Side-chain requirements of a minibinder against YscG

The binding site on YscG, a type 3 secretion system chaperone from Yersinia enterocolitica, poses a problem of mixed chemistry. Its helices display nonpolar side chains among charged and polar ones, and a binder must cover the former without stranding the latter away from water. All structures and binding outcomes described here were predicted by a model, not measured.

Target sequence: MKYKLNVLLAEIALIGTGNHCHEEANCIAEWLHLKGEEEAVQLIQLSSLMNRGDYASALQQGNKSTYPDLEPWLALCEYRLGLGNALESRLNRLATSQDPRIQTFVNGMKEQLKT

Starting minibinder, 76 residues in four helices: PSNKEILKDIIKFIKNAVSLFKKYLIYEKRGINSPLEILFYQFFIPEEDLEEEVDDEEDLELIEEFIELLEEEINQ

Co-folded model of the target and the binder:
Amino acid sequence: MKYKLNVLLAEIALIGTGNHCHEEANCIAEWLHLKGEEEAVQLIQLSSLMNRGDYASALQQGNKSTYPDLEPWLALCEYRLGLGNALESRLNRLATSQDPRIQTFVNGMKEQLKT
Amino acid sequence: PSNKEILKDIIKFIKNAVSLFKKYLIYEKRGINSPLEILFYQFFIPEEDLEEEVDDEEDLELIEEFIELLEEEINQ
Repeated sequence: MKYKLNVLLAEIALIGTGNHCHEEANCIAEWLHLKGEEEAVQLIQLSSLMNRGDYASALQQGNKSTYPDLEPWLALCEYRLGLGNALESRLNRLATSQDPRIQTFVNGMKEQLKT
Repeated sequence: PSNKEILKDIIKFIKNAVSLFKKYLIYEKRGINSPLEILFYQFFIPEEDLEEEVDDEEDLELIEEFIELLEEEINQ
């Protein structure tokens, strides 16, 4: 299978942030920044903050972004922070997405809120 | 010179983090191949569900091929 180098690096970096490799993931993000892959840089930075438990900084940084694919990450931050009104508003907006993966996320998150 | 320094650091990381590449391959086998799907698995799925046998010899070949691609990028 052929991989795009930067896509593979971004995915390894994301997995790394979930496995305590934050400095190494940041190194990959620096490379991706030089290559103009700014959405991937944002995802790695958000994932690193969230995996360190700093959901507030992740939410603040992500709200400054213009990348729609970050919305599920922000919803998760709002969930972890207990910001129920903000979370419900975001999930209702996301429920109109045509991306089946976002639809699955929204439905799963709404089920979590029932319990 | 800064691009080469960054790539050298990434190569060092990958050589020391074979387990992360193996986790990537497990995700790929399960069709978990997007950032959103990785997010879901990291925050909602127990880590023990990721235990799956992966061929170490094949994994090492893929890692070495990836490192060669990075080294080619350094030489441009």

Each candidate was made from, and compared with, the best design up to that point, termed the baseline. Mutated residues belong to the binder, and the partners they contact belong to the target.

Candidate 1 carried L20V in helix 2, where Leu20 had rested against target Gly16, Asn19 and Cys21. Our model suggested that the mutation slightly enhanced recognition of the target, and it was kept. Valine contacted Ile15 and Gly16, so a shorter side chain may fit this spot more comfortably.

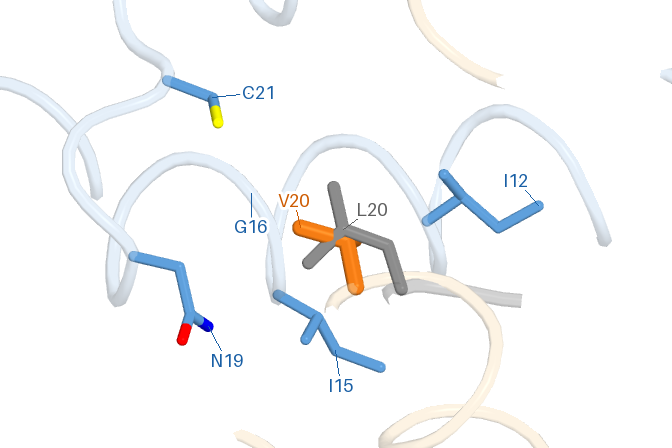
L20V with the old side chain in gray, the new one in orange, and target Ile12, Ile15, Gly16, Asn19 and Cys21 in blue. In every panel, a dashed line is a polar contact in that particular model; some don't hold up in repeat predictions, and the text doesn't count them.

Candidate 2 combined D9K and E28K. Asp9 had touched target Cys27, while Glu28 lay near the like-charged Glu11. Relative to the baseline, the pair made the predicted interaction stronger and was adopted. Lys9 stayed against Cys27, and Lys28 formed a salt bridge with Glu11. Replacing repulsion with attraction plausibly helped, although the two contributions were not separated.

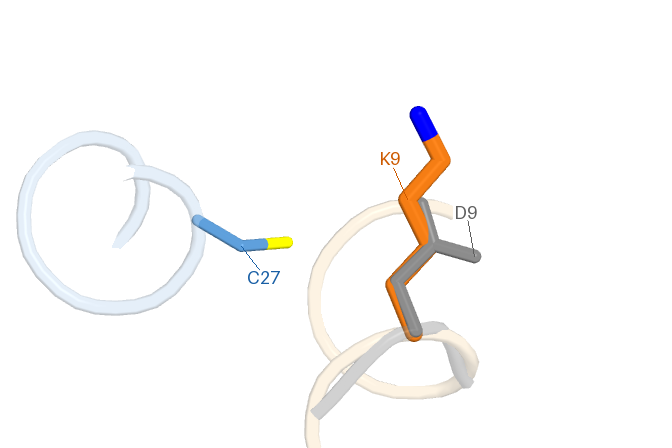
D9K beside target Cys27.

Candidate 3 introduced Q42D and F43Y in helix 3. Gln42 had hydrogen-bonded to the backbone of target Leu14, and Phe43 had nestled among Met50, Asn51, Tyr55 and Leu76, with a backbone hydrogen bond to Arg80. Predicted binding strength probably shrank, and the baseline stood. Both hydrogen bonds disappeared, and Tyr43 retained only Leu76. Aspartate lacks glutamine's reach and donor group, and the tyrosine hydroxyl may have been difficult to bury.

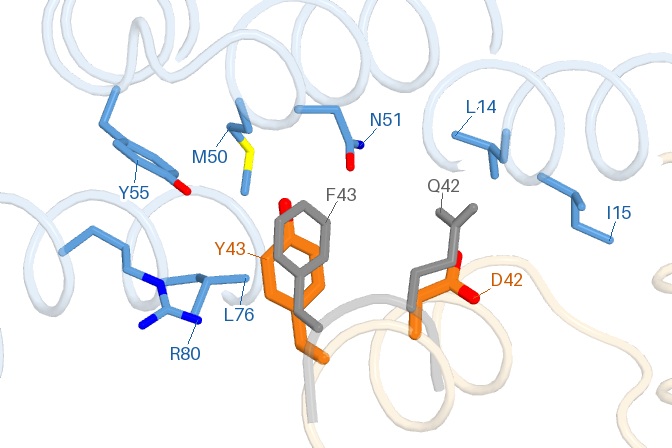
Q42D and F43Y with target Leu14, Met50, Asn51, Tyr55, Leu76 and Arg80.

Candidate 4 paired N3K with A17S. Asn3 in helix 1 had contacted target Trp31, whereas the loop residue Ala17 had no stable partner. The model suggested that recognition was essentially unaffected, and neither mutation was kept. Lys3 still met Trp31 but approached the positive target Lys35, and Ser17 only grazed Cys21, apparently adding little.

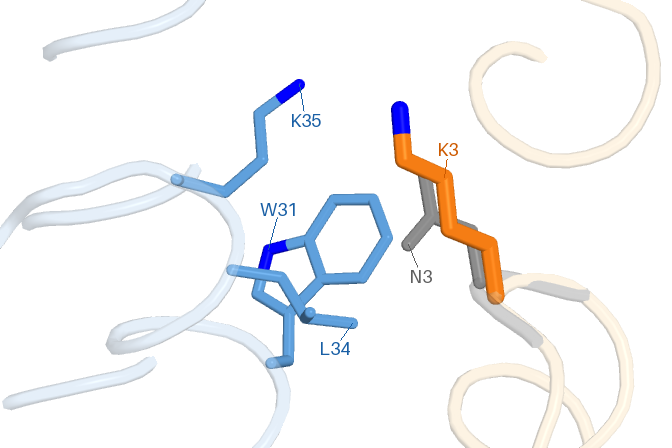
N3K near target Trp31, Leu34 and Lys35.

Candidate 5 joined N3K, again beside target Trp31, to I45V at a loop position without lasting contacts. The modelled interaction was neither appreciably stronger nor weaker, so the baseline remained. Lys3 had the same neighbors as before, and Val45 stayed off the interface, consistent with a neutral exchange.

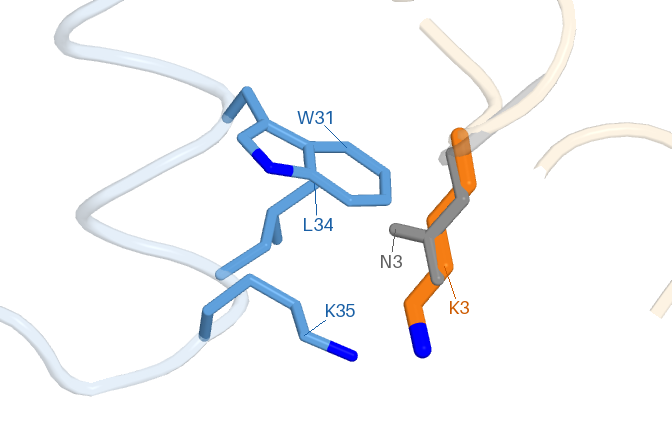
N3K with target Trp31, Leu34 and Lys35.

Candidate 6 comprised L7M, I38F and E47A. Leu7 had lain against target Trp31 and Ile38 against Glu11, while Glu47 brushed Asn19. Computed binding strength shrank, and the variant was dropped. Met7 kept Trp31, Phe38 spread across Glu11, Leu14 and Ile15, and Ala47 had no stable contact. The phenyl ring may have been too bulky, but no single mutation could be blamed.

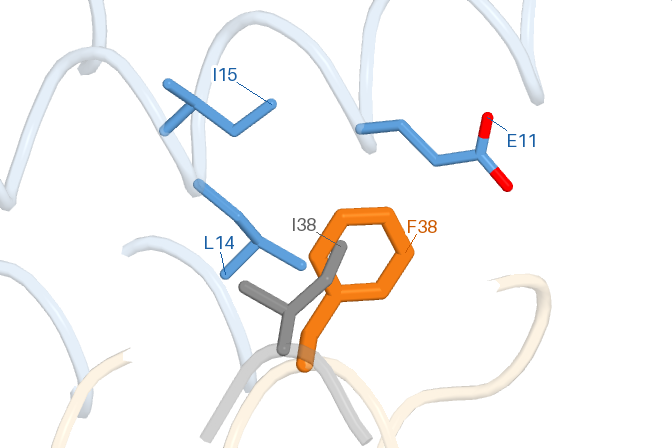
I38F among target Glu11, Leu14 and Ile15.

Candidate 7 carried N3L and the reversion K9D, at positions contacting target Trp31 and Cys27, respectively. Our model suggested that these mutations hindered recognition, and they were rejected. Leu3 reached both Trp31 and Leu34, but Asp9 scarcely met Cys27. Target Glu23 and Glu30 flank that cysteine, so restoring a negative charge may have cost more than the added packing returned.

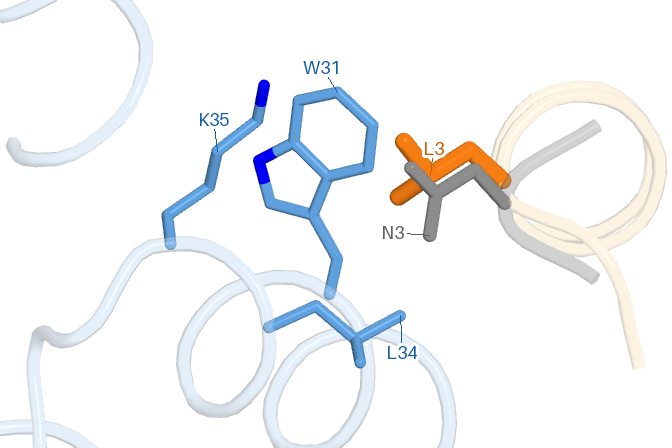
N3L near target Trp31, Leu34 and Lys35.

Candidate 8 tested N3K alone, replacing the asparagine that lay on target Trp31. Relative to the baseline, the predicted interaction was about as strong, and the mutation was not retained. Lysine again preserved that contact near target Lys35, suggesting that this end of helix 1 tolerated a nearby like charge.

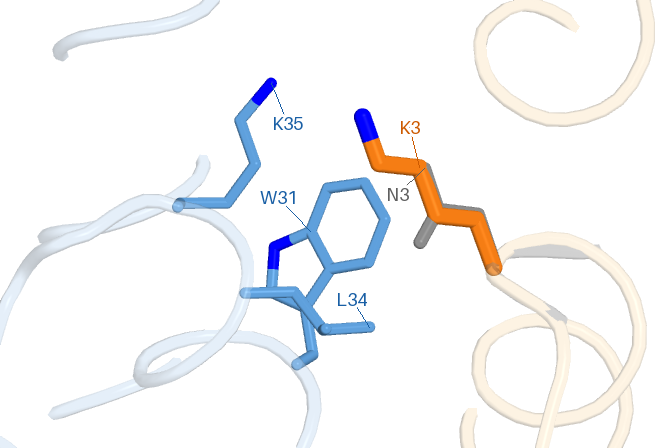
N3K alongside target Trp31, Leu34 and Lys35.

Candidate 9 combined I6F and E73I. Ile6 had contacted target Trp31 and Leu34, and Glu73 in helix 4 had skimmed Leu5 and Trp31. Predicted binding strength shrank sharply, and both mutations were discarded. Phe6 lay among Leu9, Cys27, Ile28 and Trp31, and Ile73 met Met1 and Leu5. Binder Leu7 and Ile10 both lost Trp31, so the larger ring may have displaced its own neighbors, although losing the glutamate could also have mattered.

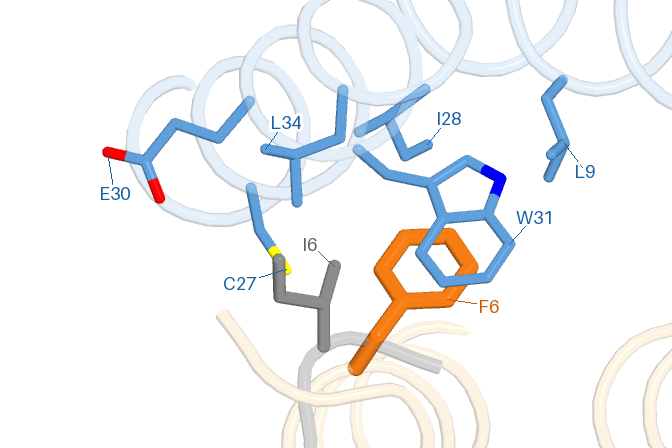
I6F with target Leu9, Cys27, Ile28, Glu30, Trp31 and Leu34.

Candidate 10 introduced F13R, K23L and P35W. Phe13 had covered target Ile12, Cys21, Glu24 and Ile28; Lys23 had touched Ile15 and hydrogen-bonded to Asn19; and Pro35 had met Leu14 and Leu43. The model indicated little effect on recognition, and the baseline was unchanged. Arg13 formed a salt bridge with Glu23 but left its nonpolar partners, Leu23 gave up the hydrogen bond, and Trp35 added Ala10, Ala40 and Trp73. Gains and losses may have cancelled.

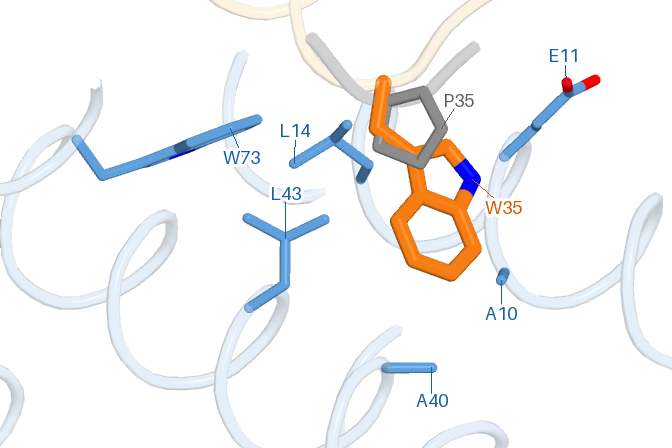
P35W among target Ala10, Glu11, Leu14, Ala40, Leu43 and Trp73.

Candidate 11 paired F21M with L60E. Phe21 had rested on target Ile12, and Leu60 had no persistent partner. The pair made the predicted interaction slightly stronger and entered the baseline. Met21 kept Ile12, which binder Phe66 now also reached, while Glu60 stayed clear of the target. Flexible methionine may have eased packing there, although the contacts offered little firm explanation.

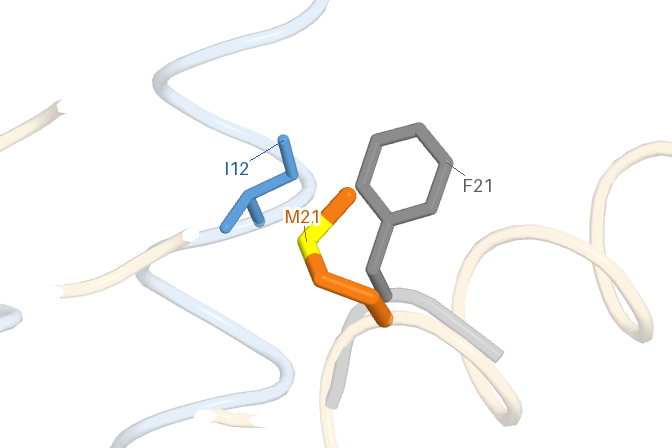
F21M beside target Ile12.

Candidate 12 comprised I10P, V20L and Y24K. Ile10 had engaged target Ile28 and Trp31; Val20 had met Ile15, Gly16 and Asn19; and Tyr24 had covered Ile12 and Ile15. Modelled binding strength fell steeply, and the variant was rejected. The binder could not be placed reliably, so no new contacts could be read. Proline probably disrupted helix 1, and lysine would have brought charge to a nonpolar patch. Leucine at position 20 had earlier carried only a slight penalty.

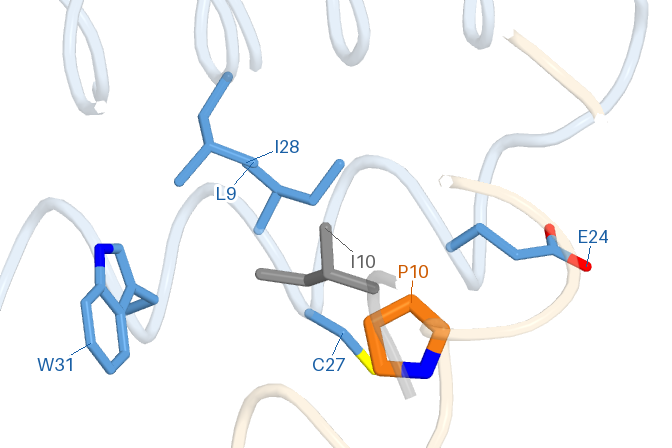
I10P with target Leu9, Glu24, Cys27, Ile28 and Trp31.

Candidate 13 carried V20Y and E73Y. Val20 had sat against target Gly16 and its neighbors, while Glu73 had touched Trp31 and formed a salt bridge with Lys2. Our model suggested that the mutations severely hindered recognition, and neither was kept. No trustworthy arrangement of the complex emerged. Tyrosine may have been too large where valine had edged out leucine, and the other severe loss involving position 73 had likewise removed its charge.

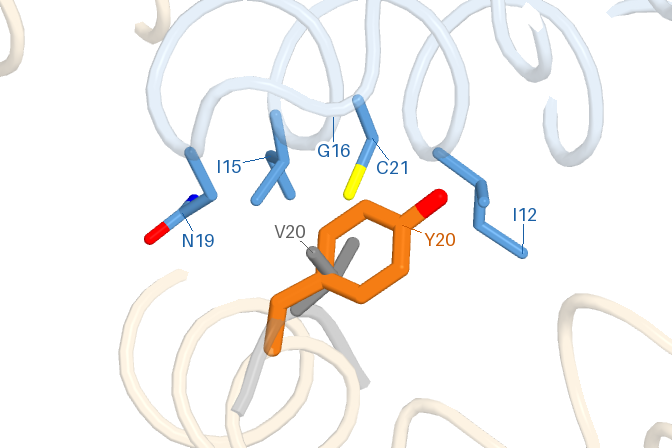
V20Y with target Ile12, Ile15, Gly16, Asn19 and Cys21.

Candidate 14 combined I6H and Q42L. Ile6 had leaned on target Trp31, and Gln42 had bonded to the Leu14 backbone. Relative to the baseline, the predicted interaction was weaker, and the pair was dropped. His6 kept Trp31, reached Cys27 and hydrogen-bonded to Glu30, whereas Leu42 traded its hydrogen bond for contact with Ile15. That trade, or the greater polarity at position 6, could account for the decline.

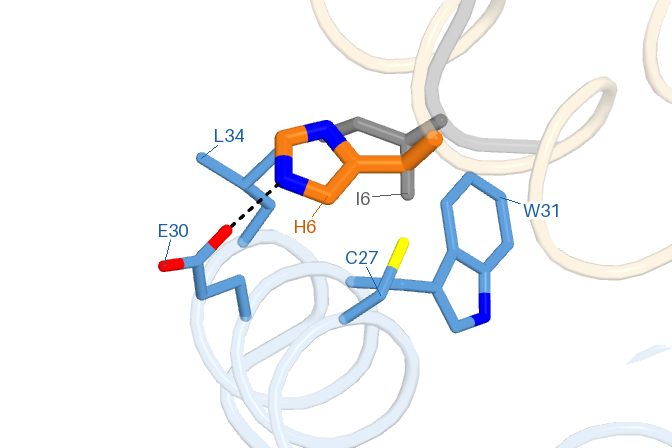
I6H near target Cys27, Glu30, Trp31 and Leu34.

Candidate 15 introduced I14Y, I38H and L39I. Ile14 had only grazed target Leu9 and Ile12; Ile38 had contacted Glu11 and Leu14; and Leu39 had met Pro72, Trp73 and Leu76. Predicted binding strength grew, and all three mutations were adopted. Tyr14 lay against Ile12, Glu24 and Ile28 and hydrogen-bonded to the backbone of Glu24 and Ala25. His38 added Ile15, while Ile39 lost Pro72. Tyrosine plausibly filled an underused space while satisfying its hydroxyl, though its effect was not isolated.

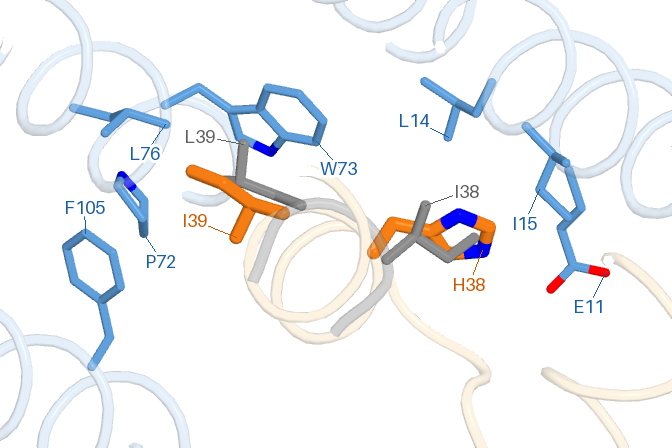
I38H and L39I with target Glu11, Leu14, Ile15, Pro72, Trp73 and Leu76.

Candidate 16 comprised E37L, the reversion I39L, and L62F. Glu37 had brushed target Arg101, Ile39 had touched Trp73 and Leu76, and Leu62 had lacked a stable partner. The model suggested enhanced recognition, and this variant became the baseline. Leu39 regained Pro72 and added Phe105, Phe62 reached Leu8 and Ile12 from helix 4, and Leu37 made no lasting contact. Fuller coverage of both nonpolar patches was the likely reason.

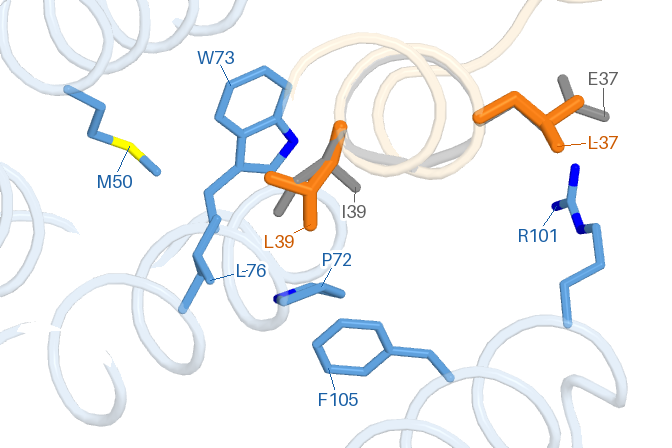
E37L and I39L with target Pro72, Trp73, Leu76, Arg101 and Phe105.

Candidate 17 was the single reversion H38I, removing a histidine that had spanned target Glu11, Leu14 and Ile15. It made the computed interaction weaker, so histidine stayed. Ile38 lost Leu14, and binder Gln42 lost hydrogen bonds to Ser47 and Asn51. Because phenylalanine had reached the same partners as histidine in a poorer candidate, the smaller size or polarity of the imidazole ring may have mattered beside Glu11.

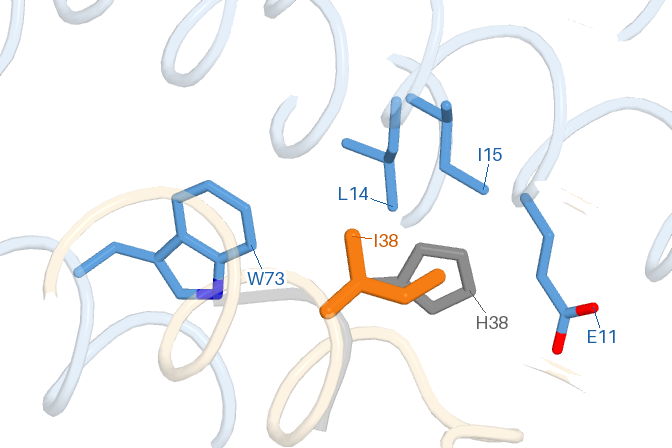
H38I among target Glu11, Leu14, Ile15 and Trp73.

Candidate 18 paired P35K with Q42N. Pro35 had contacted target Leu43 and Asp69, with a backbone hydrogen bond to Trp73, and Gln42 had bonded to Ser47, Asn51 and the Leu14 backbone. Predicted binding strength persisted at about the same level, and the baseline was retained. The new lysine added salt bridges to Glu39 and Asp69, while the shorter Asn42 kept only the Ser47 bond, so the mutations may have offset each other.

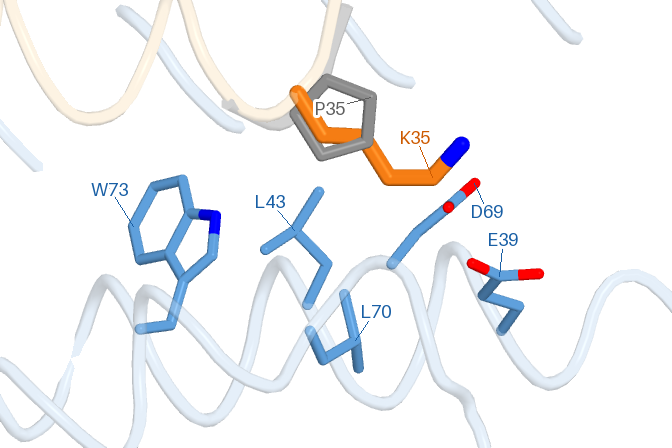
P35K with target Glu39, Leu43, Asp69, Leu70 and Trp73.

The best design overall was candidate 16, which differed from the start by D9K, I14Y, L20V, F21M, E28K, E37L, I38H, L60E and L62F. It was predicted to bind far better than the starting design, and its interface was modelled with confidence.

Final sequence: PSNKEILKKIIKFYKNAVSVMKKYLIYKKRGINSPLLHLFYQFFIPEEDLEEEVDDEEDEEFIEEFIELLEEEINQ

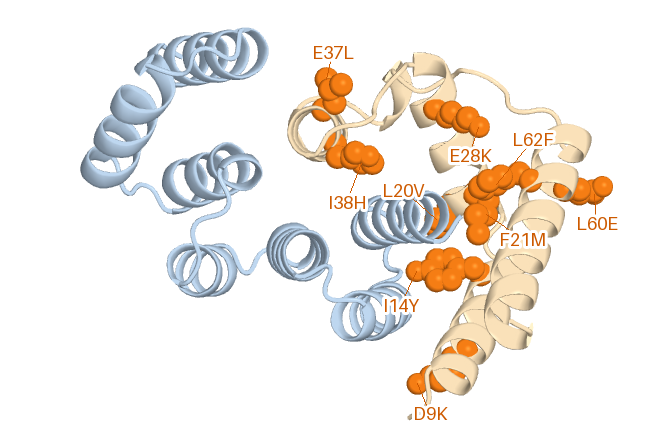
The final complex, with the target in pale blue, the binder in pale orange, and side chains that differ from the start as orange spheres.

The predictions favored broad nonpolar coverage of YscG. Aliphatic binder residues at positions 6, 7 and 10 covered the region around target Ile28 and Trp31. Binder Met21, Tyr24, Phe62 and Phe66 shared the stripe formed by target Leu8, Ile12 and Ile15, while binder Leu36, Leu39 and Phe43 occupied the surface around target Trp73, Leu76 and Phe105. Within this packing, the model preferred a compact valine at binder position 20, histidine at 38, and hydrogen-bonding tyrosine and glutamine at 14 and 42. Lysines at 9 and 28 appeared to suit the acidic target residues nearby.

The predictions disfavored candidates with proline within helix 1, rings at positions 6 or 20, a charge at 24, aspartate at 9, leucine at 42, or an uncharged replacement for Glu73. Each of these occurred alongside other mutations, so the individual penalties remained inferences.